# A nanobody against a Copia-like domain from Trametes

The target was a retrotransposon Copia-like N-terminal domain-containing protein from the fungus Trametes, and the sequence used may be just one domain of it.

Target sequence: MAQSLDFPEMLLWPDYMHLLGHSNWSGWKRRIRLVCETRGLLAHLDGSTPRPMQSAAHAAQVEVWKRNDSWLRFLLAWNIANKVDISVEGIPAADIWHQLLVKYDRI

Starting nanobody (VHH) sequence: QVQLQESGGGLVQAGGSLRLSCKASGIIFSKAGMTWYRQAPGKERELVALITPGGRKVTVDSVKGRFTISRDNVQNTVYLEMNNLKPEDTAVYYCNAITRRDVRQYWGQGTQVTVSS

Predicted starting complex, target first:
Amino acid sequence: MAQSLDFPEMLLWPDYMHLLGHSNWSGWKRRIRLVCETRGLLAHLDGSTPRPMQSAAHAAQVEVWKRNDSWLRFLLAWNIANKVDISVEGIPAADIWHQLLVKYDRI
Amino acid sequence: QVQLQESGGGLVQAGGSLRLSCKASGIIFSKAGMTWYRQAPGKERELVALITPGGRKVTVDSVKGRFTISRDNVQNTVYLEMNNLKPEDTAVYYCNAITRRDVRQYWGQGTQVTVSS
């Protein structure tokens, strides 16, 4: 199911709600997961819905996957504070998410 | 009054380059997220690139390696450098600002980019 390419203003959080680091990781993680759950994107976020094979038979599914991935990358990039040192450019949303889990999900 | 004014569009041959500009006023530009969207005839508007106030960038797969977003906080301007243009890049390109104060989106009027083969 493709996501709208415009963001609702309620998902563009003010900077004090952005991920700052270990201090607010658990709450921030929960909010991102709730947004994804509501939109049916949890499996995309955690990497369980891999990009479909590129083929004529799967062209529509690939386009839906790419739109969902772009939407999630936008959501993550906006809601992570600048001081958080992660790579976002040019990588899938699940890879961004994995970096965050490795960095902060240790307790 | 928030105003976003795009410029730099036009007609270009495939393989060519353009630089779009969007000058902003009425906002605290250094604290605003800036985004480029595009809309081809008969298609839904799509995200092209985002640059956050702190300079974090996202570009969509279809323009990866060809388009670069950047910002100049002194001139209150966001740019989209577009290289190796293809006919499928033909669209109206819109500048969008996301303000920290209101967390609202503001839109420019758009600038046409036409890529001929």

The target's site combined a helical stretch bearing R73, F74, A77 and W78, an N-terminal segment from S4 to Y16, and a loop from I80 to G90. Numbering ran sequentially along each chain, without an antibody numbering scheme, and every replacement was in the nanobody. All structures and effects on binding came from a prediction model, so they are presumably reasonable guesses and were never measured.

## CDR3 and CDR2 at the hydrophobic patch

Trial 1 made the replacement V103G in CDR3, and predicted affinity fell. The valine had rested against the target's L12 and P14, whereas glycine only grazed target E9. Removing the side chain probably left a small hydrophobic surface uncovered.

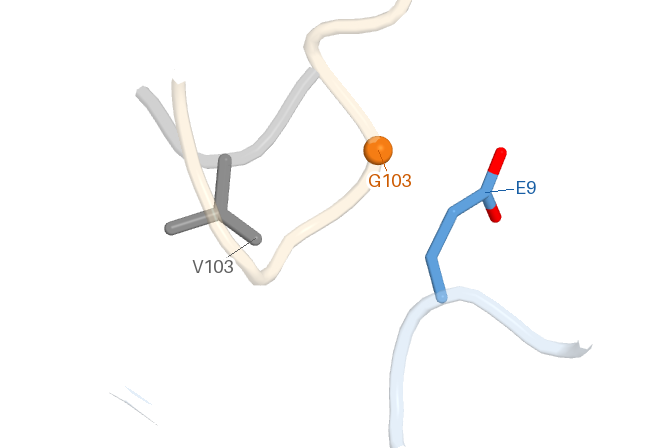
V103G near target E9, with the old binder laid onto the new pose, the old side chain in gray, the new residue in orange and the target in blue. Each close-up shows one of several predicted models, with close polar atoms joined by dashes; the text goes by what most predictions agree on, which may be fewer bonds.

Trial 2 combined I98L and R104E in CDR3 and scored below the starting design. I98 had bridged the target's L12 and W78, but leucine, which branches farther from the backbone, reached only L12. Binder position 104 gave up a marginal contact with target E9. The pose also shifted, and binder Q105 lost its hydrogen bond to the backbone of target F7. Neither replacement could be blamed alone.

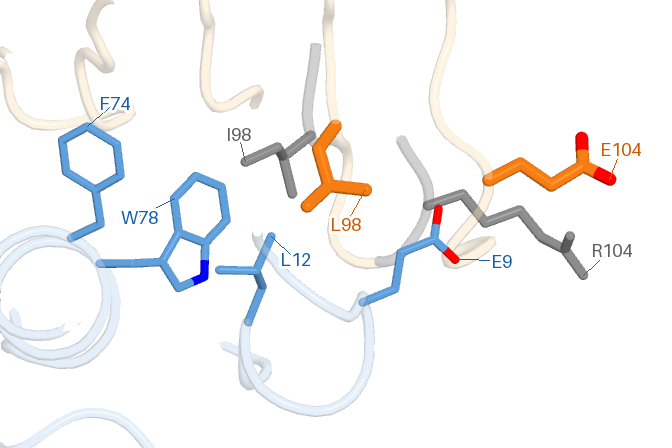
I98L and R104E with target E9, L12, F74 and W78.

In trial 3, L50I and V58I in CDR2 were predicted to impair binding severely. L50 had lain against the target's F74, and V58 against its R73. The model could no longer place the nanobody reliably, so there were no new contacts to interpret, although both replacements were chemically conservative.

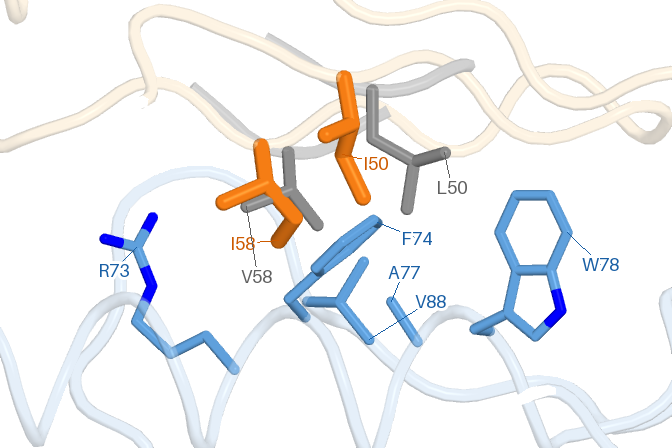
L50I and V58I with target R73, F74, A77, W78 and V88.

Trial 4 paired L50Q with G55N, also in CDR2, and predicted affinity fell sharply. G55 had made no lasting contact, and again no reliable complex emerged. Both this trial and the previous one removed L50, suggesting that target F74 suited leucine's shape and nonpolar character, though neither isolated that position.

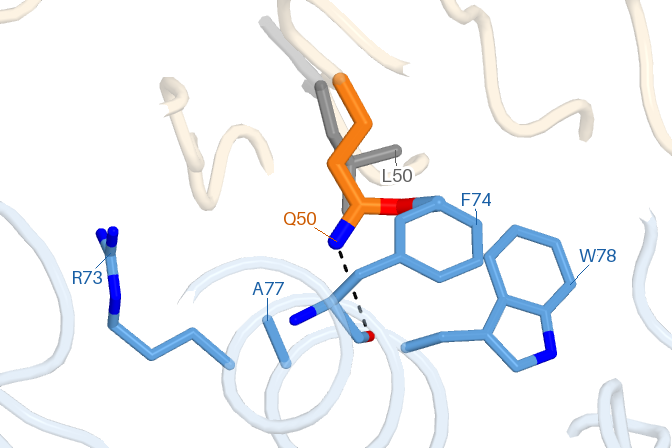
L50Q with target R73, F74, A77 and W78.

With G33N in CDR1, V58I in CDR2 and I98H in CDR3, the modelled interface deteriorated in trial 5. N33 settled against the target's W78, and I58 extended from target R73 to F74, A77 and V88. However, H98 kept only target L12, and binder Q105 lost its hydrogen bonds to target F7 and E9. As in trial 2, position 98 had let go of W78, a plausible but unproven cause. The starting nanobody remained the best design so far.

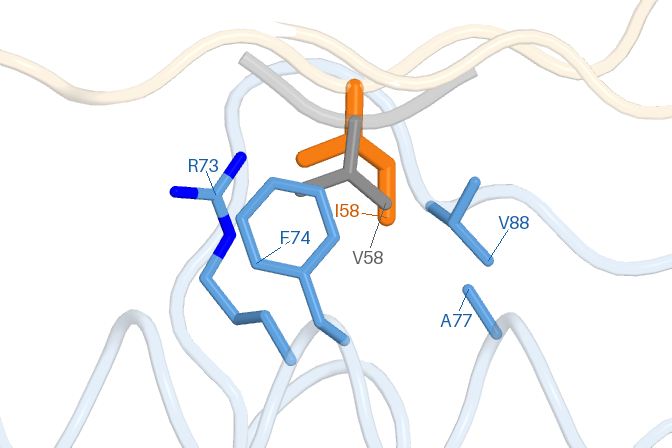
V58I with target R73, F74, A77 and V88.

## Along the CDR3 and CDR2 loops

Trial 6 introduced D102T in CDR3, and predicted affinity rose. Neither aspartate nor threonine touched the target consistently. Elsewhere, binder L50 gained contact with target W78, and framework V60 with target F74. The replacement may have acted indirectly, letting the nanobody sit more snugly on these aromatic rings. It was carried forward.

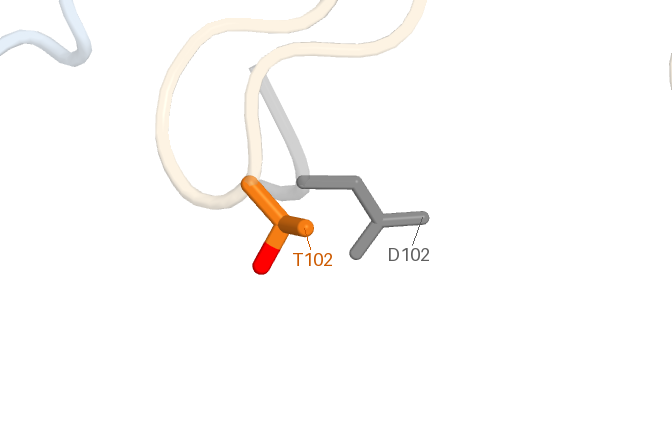
D102T, with the old binder laid onto the new pose and no target residue near enough to draw.

Trial 7 tested R104E alone, which was predicted to boost binding. The arginine had only brushed target E9, and the glutamate had no stable partner. Binder R100 gained a hydrogen bond to target H18, but Q105 lost one to target E9, and binder D61 came near the like-charged target D69. These mixed changes did not clearly explain the gain. R104E was kept, and its result cast suspicion on I98L in trial 2, although the background now differed.

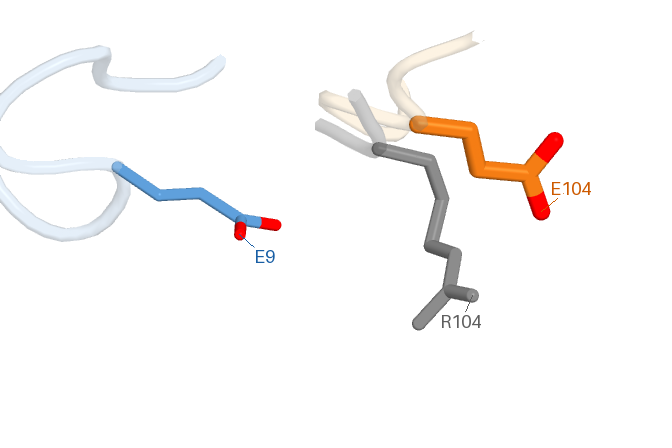
R104E with target E9.

The CDR2 replacement T52N, in trial 8, scored far below the best design so far. Threonine had made only glancing contact with the target's A77 and N82, yet asparagine yielded no dependable pose. Threonine's compact, branched side chain may have supported the loop's shape, but the contacts alone did not account for the loss.

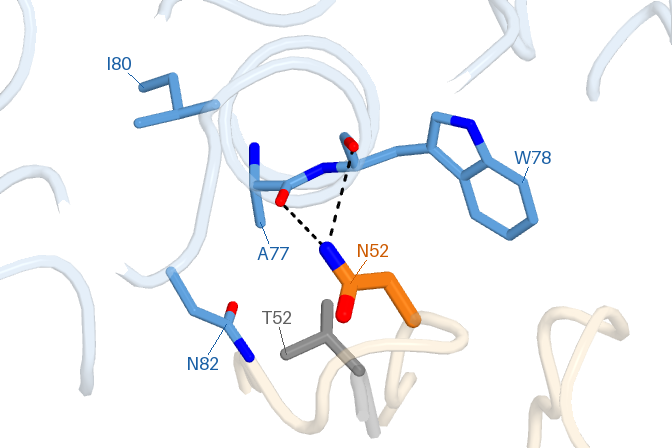
T52N with target A77, W78, I80 and N82.

Trial 9 brought together R56F and K57H in CDR2 with R101H in CDR3, and the modelled interface deteriorated badly. R56 had donated hydrogen bonds to the target backbone at I80, A81 and V84 while lying against I80 and V88. K57 had leaned on target E89, and R101 had skimmed target P14, D15 and Y16. No trustworthy pose remained. A phenylalanine side chain cannot supply those hydrogen bonds, which made R56F a likely contributor, though it was not isolated.

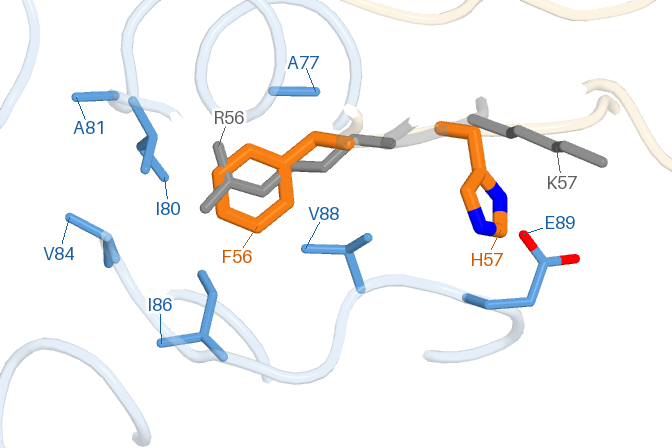
R56F and K57H with target A77, I80, A81, V84, I86, V88 and E89.

In trial 10, R101Y alone was predicted to diminish binding greatly. Tyrosine still grazed the target's P14 and D15, so little changed locally. Binder D61 and R100 gained salt bridges to target R51 and D15, respectively, but framework E44 lost its hydrogen bond to target S4, and E46 lost both its contact with target L5 and its salt bridge to target R67. The cost seemed to appear far from the replacement.

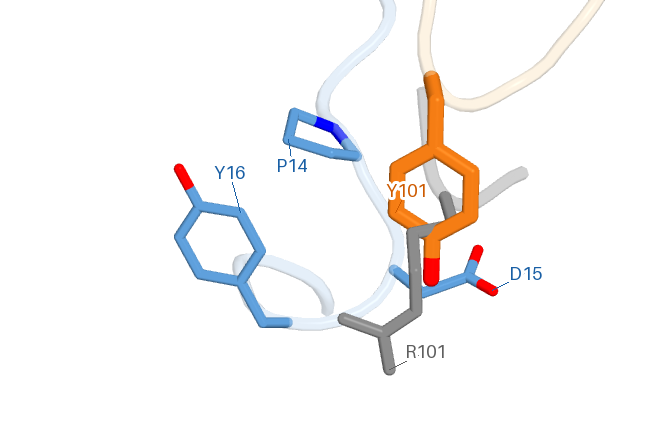
R101Y with target P14, D15 and Y16.

Trial 11 tried V103W in CDR3, and predicted affinity dropped steeply. Valine had fitted against the target's L12 and P14, whereas tryptophan left the binding mode unresolved. Taken with V103G, this suggested room for a modest hydrophobic side chain, with glycine too small and tryptophan too bulky.

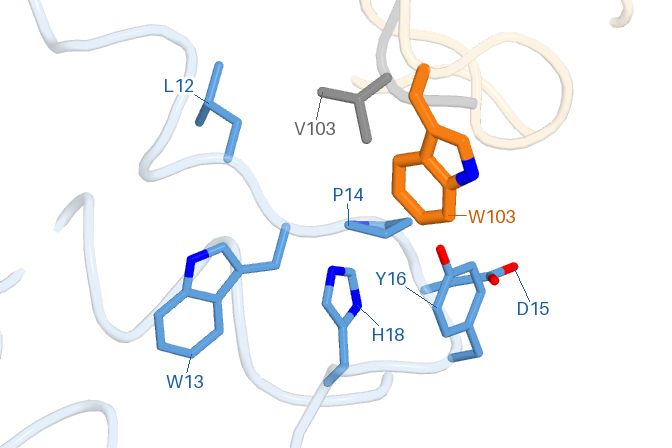
V103W laid onto the earlier design's pose, with target L12, W13, P14, D15, Y16 and H18.

## CDR1 and the rim of the interface

The modelled interface improved in trial 12, which combined K31N in CDR1 with T99Q in CDR3. T99 had lightly touched target W78, and neither new residue held a contact. Binder V103 exchanged target L12 for W13, while framework L47 lost target L5. These small rearrangements offered no clear explanation and singled out neither replacement. Both joined the best design so far.

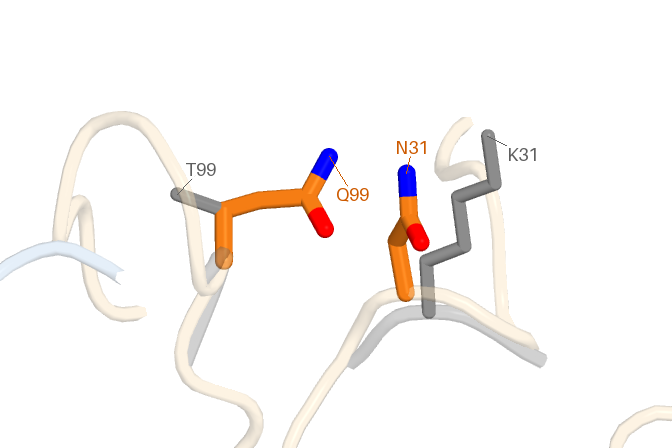
K31N and T99Q, with no target residue near enough to draw.

Trial 13 made K57T in CDR2 and scored far below that design. Lysine had rested against target E89, and threonine hydrogen-bonded to it instead, as did binder T59. Meanwhile, framework E44 lost its bond to target S4, and R45 lost its packing and salt bridge with target D6. The new bonds apparently did not make up for a looser hold on the target's N-terminus.

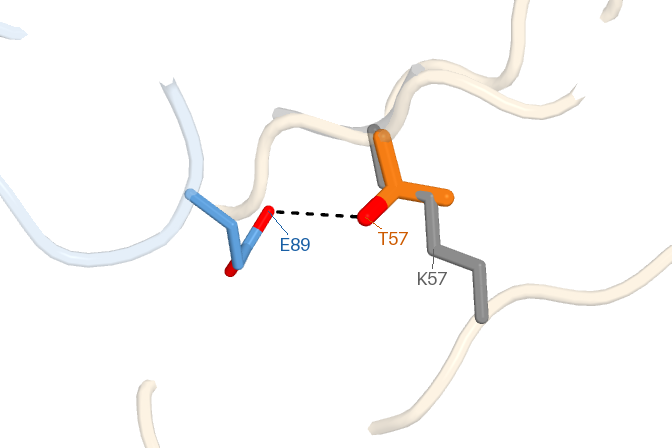
K57T with target E89.

T59I, the CDR2 replacement in trial 14, was predicted to impair binding strongly. The hydrogen bond to target R73 survived, since it came from the binder's backbone. Binder L47, V103 and Q105 regained contacts with target L5, L12 and F7, respectively, but E44 and R45 again released target S4 and D6. That recurring loss suggested these framework contacts mattered.

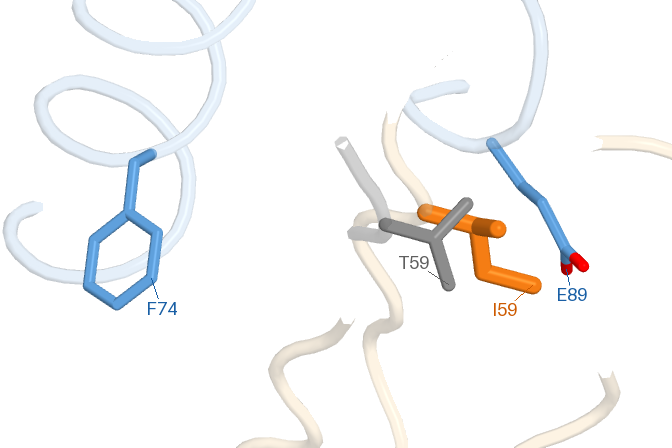
T59I with target F74 and E89.

Trial 15 tested G33N alone in CDR1, and predicted affinity stayed about the same. Asparagine lay against target W78, which glycine had hardly reached. Binder T52 took over from G54 in hydrogen-bonding to target N82, while L50 gained target A77 and V103 lost target W13. Gains and losses seemed to cancel, and the replacement was not kept.

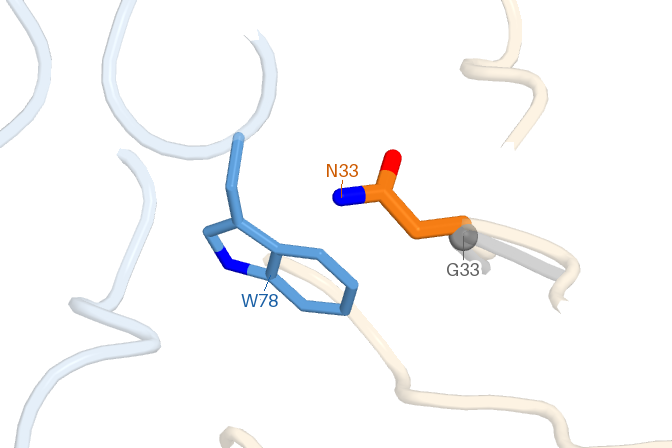
G33N with target W78.

Trial 16 joined S30R and A32Y in CDR1 to K57T in CDR2, and predicted affinity rose. Neither CDR1 position engaged the target before or after, and T57 now only brushed target V88 and E89. Framework Y37 gained a hydrogen bond to the backbone of target F7, while G54 lost its bond to target N82. Because K57T alone had scored far below the same parent, the CDR1 pair presumably changed how it was accommodated. All three were carried forward.

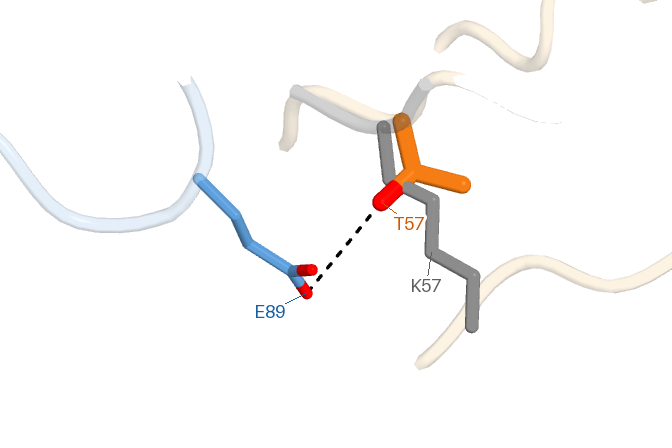
K57T with target E89.

In trial 17, R101G in CDR3 was predicted to diminish binding drastically. Arginine had only skirted the target's P14, D15 and Y16, yet glycine gave no credible pose. Since tyrosine had also fared poorly, arginine's charge near target D15 or its influence on the loop may have mattered more than its sparse contacts implied.

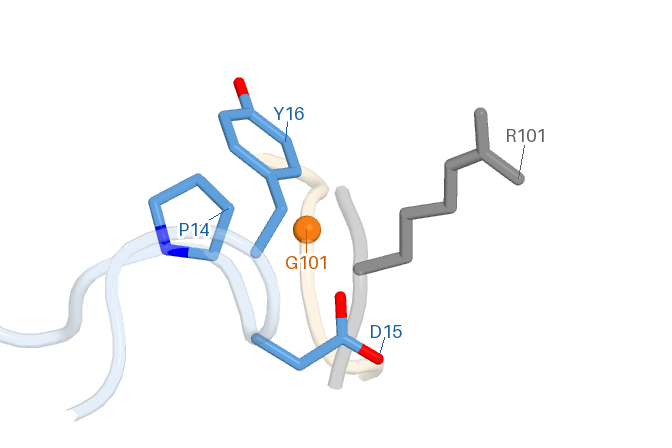
R101G laid onto the earlier design's pose, with target P14, D15 and Y16.

## What this target wants from a binder

The best design overall came from trial 16 and carried S30R, K31N, A32Y, K57T, T99Q, D102T and R104E. It scored far above the start, with a confidently modelled interface.

Final sequence: QVQLQESGGGLVQAGGSLRLSCKASGIIFRNYGMTWYRQAPGKERELVALITPGGRTVTVDSVKGRFTISRDNVQNTVYLEMNNLKPEDTAVYYCNAIQRRTVEQYWGQGTQVTVSS

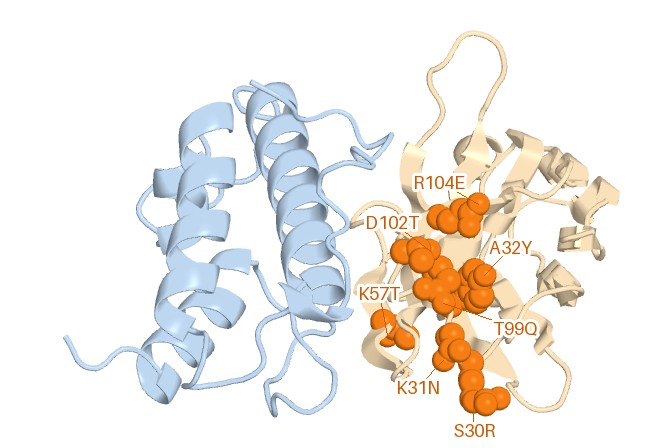
The whole final complex, with the target in pale blue, the binder in pale orange and the side chains that differ from the start as orange spheres.

The predictions favored a hydrophobic center, with binder L47, L50, V58 and V60 around target F74, and L50, T52 and I98 against target W78. They favored isoleucine at binder position 98, spanning target L12 and W78, and a modest nonpolar side chain such as valine at 103, against target P14.

Around that center, the favored design used polar anchors. Binder R56 bonded to the backbone of the target's I80 to V84 stretch, the backbone of T59 held target R73, and R100 paired with target D15. In the framework, Y37, E44, R45 and L47 gripped the target's N-terminal segment, while E44, E46 and D61 supplied negative charge for target R67 and K66.

The predictions argued against replacing binder T52, T59 or R101 with the residues tried, placing glycine or tryptophan at 103, using K57T without its CDR1 partners, or loosening the framework's grip. Less directly, they discouraged disturbing L50, R56 and I98. The gains they favored came from positions with little or no direct contact, so the lesson was to preserve the center and anchors while varying the loops around them.